# Tuning an antibody against the GIY-YIG domain of UvrC

The starting design was an antibody Fv modelled against the GIY-YIG domain of UvrABC system protein C, a DNA repair protein from Jannaschia sp. Every structure and effect described here was computed by a predictive model, and none was measured.

Target: MSPGVYRMLDSQSRVLYVGKARALKRRVASYAKPSGHSPRIARMIRDTASMMFLTTRTETEALLLEQNLIKQLKPKFNV

Starting design: VH: QVQLQQSGPGLVKPSQTLSLTCTVAGGSVSSSTAAWSWIRQPAGKGLEWIGRIILFGITDYNPSLKSRVTISVDTSKNQFSLRLSSVTAEDTAVYYCARASGSTGLTPPLIAVWGKGTTVTVSS VL: AIRMTQSPSSLSASVGDRVTITCQASQDISRYLNWYQQKPGKAPKLLIYVASNLETGVPSRFSGSGFGTDFTFTISSLQPEDIATYYCQQDRDFPFTFGQGTKLEIK

HC and LC mark the antibody's heavy and light chains, each numbered sequentially rather than by an antibody scheme.

In CDR-H2, HC Leu55, Phe56 and Ile58 formed a hydrophobic cluster around target Val28, while HC Arg52 hydrogen-bonded to the backbone of target Ala32. CDR-H1 met the target strand from Ala49 to Met51. From CDR-H3, HC Leu106 lay against target Tyr31 and Met51, and the light chain covered the target loop at Pro34 and Ser35. Each new design was built on the best one so far, called the working design, and compared with it.

## HC F56Y + HC I58L + LC F94L

The calculation strongly disfavored these three substitutions. HC Phe56 had packed against target Leu24, Lys25, Val28 and Phe53, HC Ile58 against Lys25, Val28 and Ala29, and LC Phe94 against Pro34. Each change was chemically modest, yet together they left no reliable pose, and the blame could not be divided.

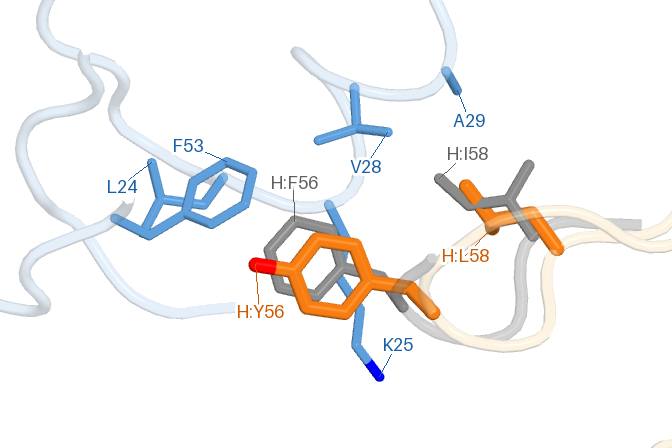
HC F56Y + HC I58L near target Leu24, Lys25, Val28, Ala29 and Phe53, with old side chains in gray, new ones in orange and target residues in blue. Only one of the repeated predictions is pictured each time, with dashes for its possible hydrogen bonds; the discussion ignores those that don't recur across predictions.

## HC L106W + HC P108L + LC R92K

This combination was favored and became the working design. Where HC Leu106 had touched only target Tyr31 and Met51, tryptophan also reached Val28, Ala32, Thr48 and Ser50, and its backbone hydrogen-bonded to those of target Ile45 and Thr48. HC position 108 made no lasting contact before or after, and LC Lys92 lost the arginine's backbone bond to target Ser35.

The pose shifted, loosening CDR-H1. HC Asp60 gained a salt bridge to target Lys33, HC Phe56 a backbone bond to target Lys25, and HC Thr107 a contact with target Pro34. A large ring spanning helix and strand plausibly drove the gain, although that substitution was never tested alone.

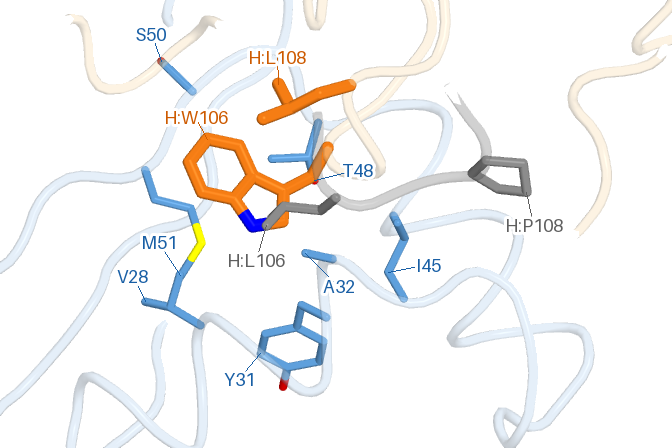
HC L106W + HC P108L with target Val28, Tyr31, Ala32, Ile45, Thr48, Ser50 and Met51.

## HC G102Y

HC G102Y was disfavored. The glycine had only grazed target Thr48 and Ala49, and tyrosine did little more at Ala32 and Thr48. Despite some gains elsewhere, the salt bridge to target Lys33 disappeared, as did the packing of LC Tyr32 on target Arg46. The added bulk may have unsettled CDR-H3 and its neighbors.

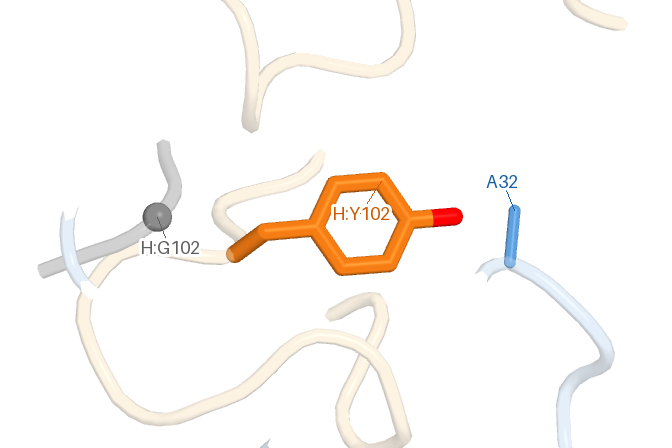
HC G102Y beside target Ala32.

## HC G102V

The calculation also disfavored valine at this position. Unlike glycine, it packed on target Ala32, but the pose moved, taking HC Trp106 off target Val28 and breaking the bridge to target Lys33. The new contacts apparently did not repay those losses.

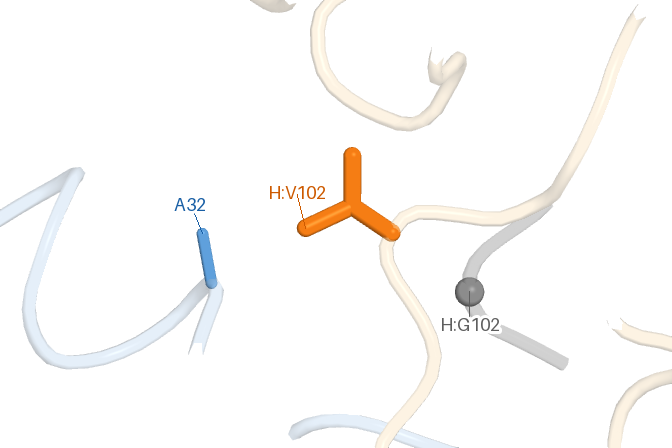
HC G102V beside target Ala32, with the old binder superimposed on the new pose.

## HC G102S + HC G105D + HC T107Y

This CDR-H3 trio was heavily disfavored, and the model could not place the antibody confidently. Both glycines had lain lightly against the target near its Thr48, while HC Thr107 had packed on target Ala32 and Pro34. Enlarging all three may have crowded the loop or changed its shape.

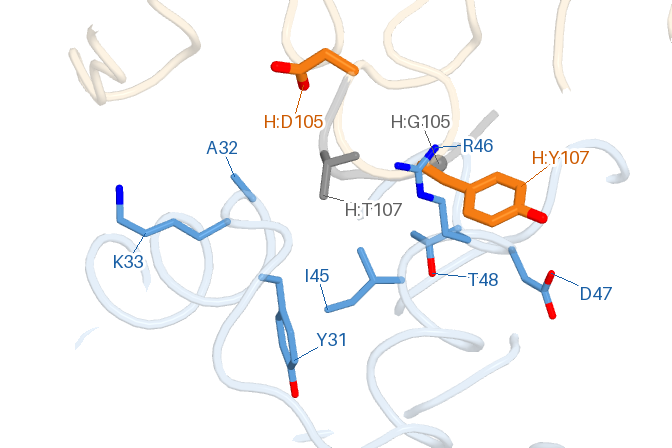
HC T107Y + HC G105D overlaid on the earlier pose, near target Tyr31 to Lys33 and Ile45 to Thr48.

## HC W106F

HC W106F was neither favored nor disfavored, so tryptophan stayed. Phenylalanine packed against the same target residues and kept the backbone bonds to target Ile45 and Thr48. This suggested that a single aromatic ring was enough in this setting.

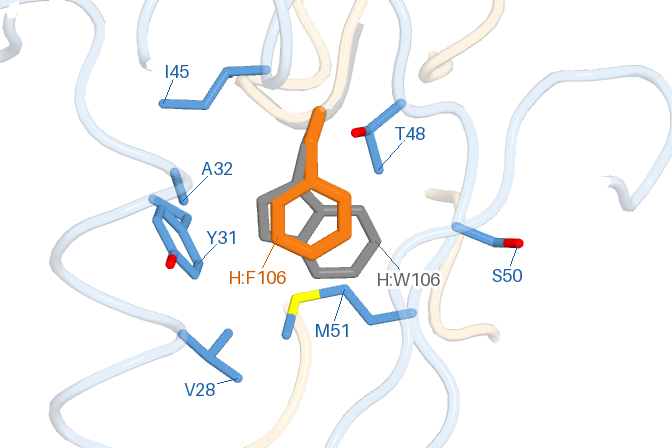
HC W106F among target Val28, Tyr31, Ala32, Ile45, Thr48, Ser50 and Met51.

## LC D93V

The calculation disfavored LC D93V. Aspartate and valine both merely brushed target Pro34 and Ser35, but nearby LC Asp91 lost its salt bridge and backbone hydrogen bond to target Arg46. The cost was probably indirect, through the positioning of CDR-L3.

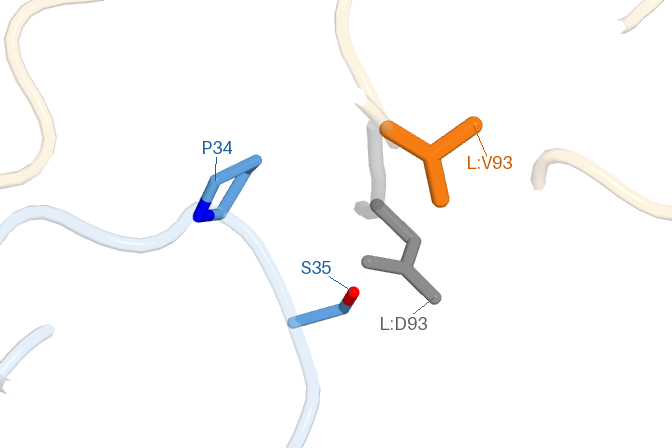
LC D93V next to target Pro34 and Ser35.

## HC T104R + HC T107I + LC F94M

Together, these substitutions were disfavored. HC Arg104, like the threonine, hardly met target Arg46. HC Ile107 kept target Pro34 but lost Ala32, and LC Met94 made only glancing contacts where phenylalanine had packed on target Lys33 and Pro34. The bridge to Lys33 also broke, suggesting a looser fit around this target loop.

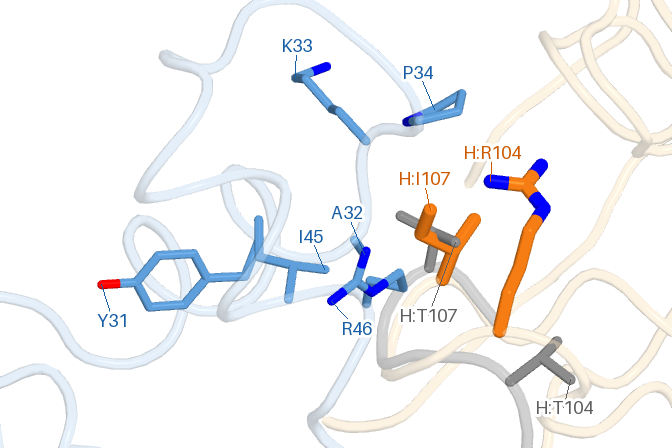
HC T107I + HC T104R with target Tyr31 to Pro34, Ile45 and Arg46.

## HC T33N

The calculation was essentially indifferent to HC T33N, which was not kept. Threonine had rested on target Ser50, whereas asparagine only skimmed Ala49. This CDR-H1 contact seemed to contribute little.

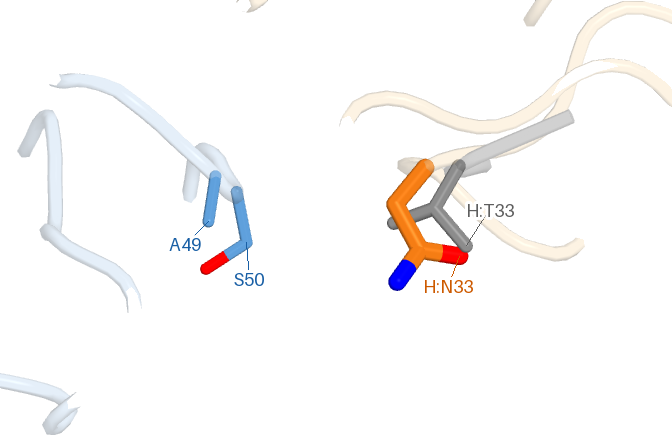
HC T33N beside target Ala49 and Ser50.

## HC G102D

Aspartate at HC position 102 was strongly disfavored. No trustworthy pose remained, even though the glycine had scarcely touched the target. With tyrosine and valine also disfavored, the likely reading was that the loop needed glycine's small size or backbone freedom, and that a charge added to the cost.

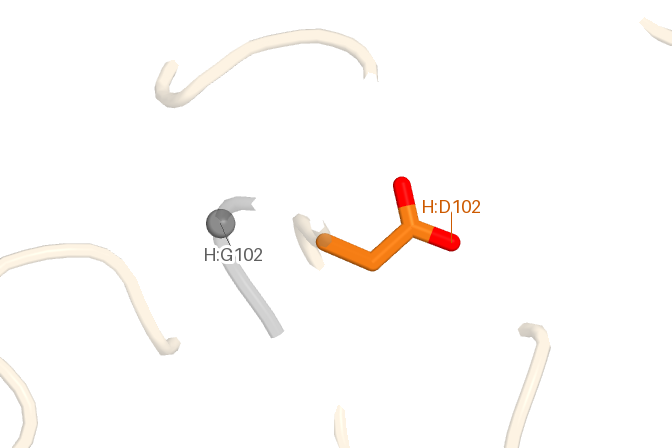
HC G102D, with no target residue near enough to be drawn.

## HC D60S + HC G105R + LC Y32H

This design was disfavored. HC Ser60 could not replace the aspartate's salt bridge to target Lys33, and LC His32 lost the tyrosine's packing on target Arg46. HC Arg105, like the glycine, made only faint contacts. LC Asp91 also let go of target Arg46, so the loss of both charge pairs was a plausible cause.

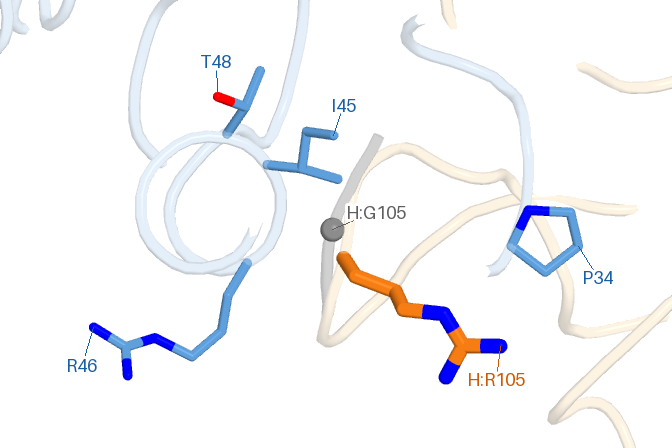
HC G105R near target Pro34, Ile45, Arg46 and Thr48.

## HC F56L + HC T104E + LC D93E

The calculation disfavored this set by a wide margin. HC Leu56 kept target Val28 but lost the phenylalanine's packing and backbone bond at target Lys25. Both glutamates stayed as peripheral as the residues they replaced. Elsewhere, HC Trp106 left target Tyr31 and the bridge to target Lys33 broke. The smaller side chain may have weakened the CDR-H2 cluster, though its effect was not isolated.

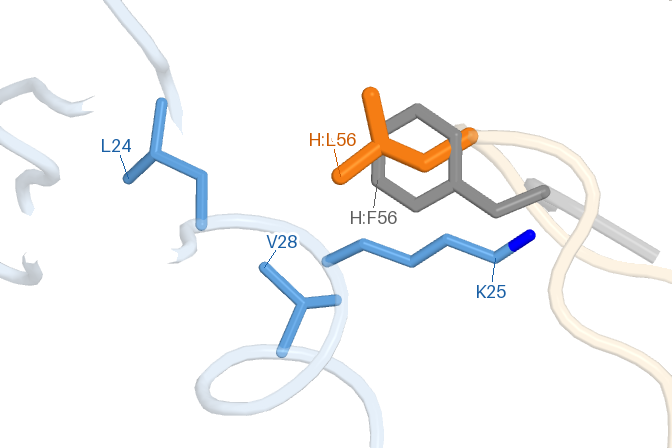
HC F56L with target Leu24, Lys25 and Val28.

## HC T104R + LC Y32N + LC F94Q

These changes were sharply disfavored. LC Asn32 lost the tyrosine's contact with target Arg46, while LC Gln94 kept target Pro34 but not Lys33. HC Arg104 again only brushed target Arg46, which also lost its bonds to LC Asp91. Trading both aromatic rings for amides may have removed support from this side of the interface.

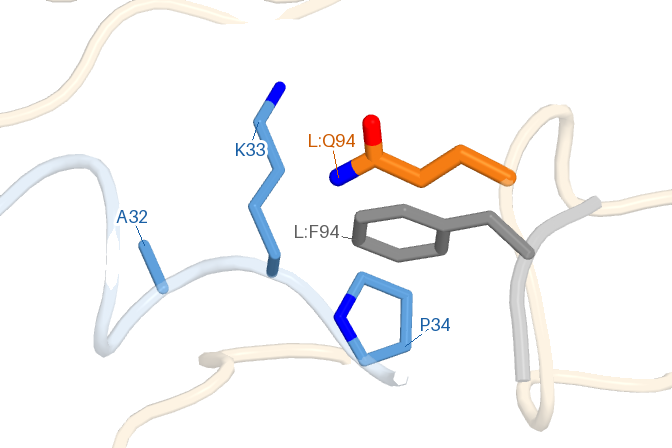
LC F94Q near target Ala32, Lys33 and Pro34.

## HC I58E

On its own, HC I58E was strongly disfavored and left no dependable pose. Isoleucine had packed on target Lys25, Val28 and Ala29. A nearby lysine can make glutamate look attractive, but much of lysine's side chain is hydrocarbon, and this helix face probably acted as a nonpolar surface.

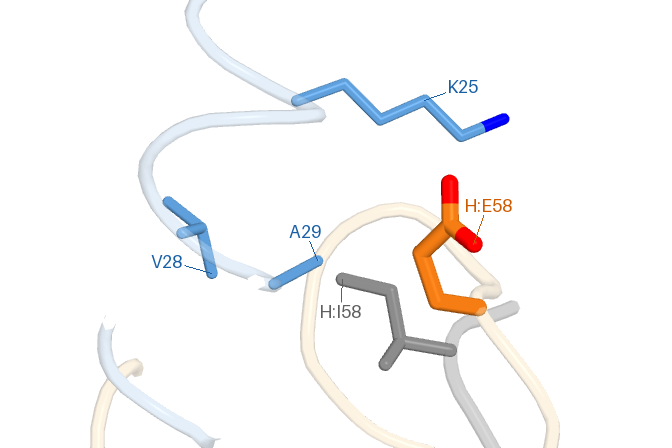
HC I58E beside target Lys25, Val28 and Ala29.

## HC I58F

The calculation favored HC I58F, and it joined the working design. The ring packed on target Lys25 and Ala29, giving up the isoleucine's contact with Val28. HC Asp60 added packing on target Lys33, and HC Trp106 gained a hydrogen bond to the backbone of target Val28. In exchange, HC Leu55 left that valine and HC Phe56 lost its backbone bond to target Lys25. A flat, nonpolar ring may have suited the helix while letting its neighbors settle.

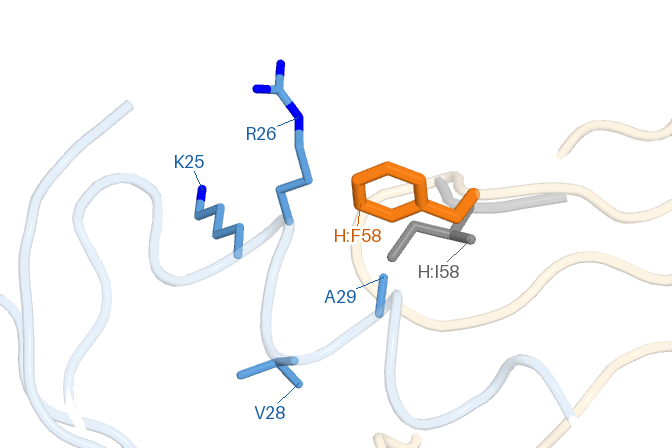
HC I58F with target Lys25, Arg26, Val28 and Ala29.

## HC R52F

HC R52F was heavily disfavored, and the antibody's placement became uncertain. Arginine had hydrogen-bonded to the backbone of target Ala32 since the start. A phenyl ring cannot donate that bond, which likely explained at least part of the drop.

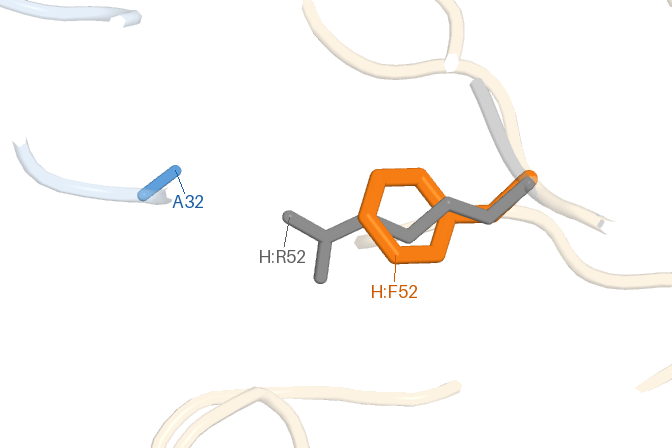
HC R52F overlaid on the earlier pose, beside target Ala32.

## HC T104D + LC D91Q + LC K92M

The calculation strongly disfavored this combination and produced no credible pose. HC Thr104 and LC Lys92 had made only marginal contacts, whereas LC Asp91 had held target Arg46 through a salt bridge and a backbone hydrogen bond. Neutralizing that aspartate was the obvious suspect, but the other substitutions could not be excluded.

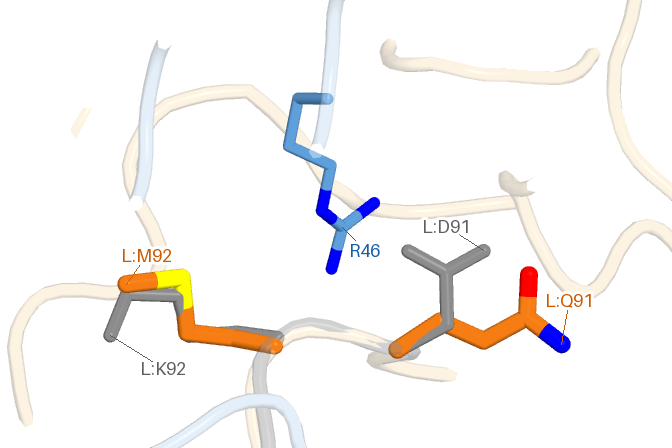
LC K92M + LC D91Q overlaid on the earlier pose, near target Arg46.

## The final design

The best design overall carried HC I58F + HC L106W + HC P108L + LC R92K. The calculation greatly favored it over the start, although confidence in its predicted interface was only moderate.

Final design: VH: QVQLQQSGPGLVKPSQTLSLTCTVAGGSVSSSTAAWSWIRQPAGKGLEWIGRIILFGFTDYNPSLKSRVTISVDTSKNQFSLRLSSVTAEDTAVYYCARASGSTGWTLPLIAVWGKGTTVTVSS VL: AIRMTQSPSSLSASVGDRVTITCQASQDISRYLNWYQQKPGKAPKLLIYVASNLETGVPSRFSGSGFGTDFTFTISSLQPEDIATYYCQQDKDFPFTFGQGTKLEIK

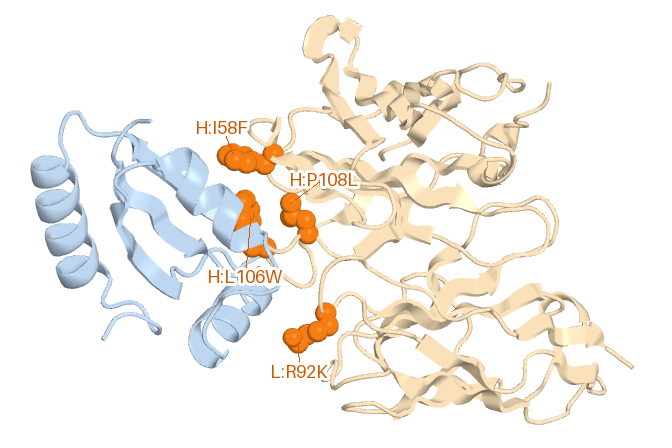
The whole final complex, with the target in pale blue, the antibody in pale orange and the side chains that differ from the start as orange spheres.

## What this target wants from a binder

The predictions favored an aromatic core. At HC position 106, tryptophan or phenylalanine spanned the target surface from Val28 and Tyr31 to Thr48 and Met51. Phenylalanines at HC positions 56 and 58 covered the target helix around Lys25.

Around that core, the favored designs kept specific polar partners: HC Arg52 for the backbone of target Ala32, HC Asp60 for target Lys33 and LC Asp91 for target Arg46. LC Tyr32 packed on that arginine, while HC Thr107 and LC Phe94 covered target Pro34. Of these surrounding residues, only HC Arg52 was tested alone, so the case for the others was less direct.

The predictions argued against glutamate at HC position 58, phenylalanine in place of HC Arg52, and combinations that broke the salt bridges. They also favored keeping HC Gly102 and LC Asp93, which hardly touched the target yet appeared to help position the residues that did.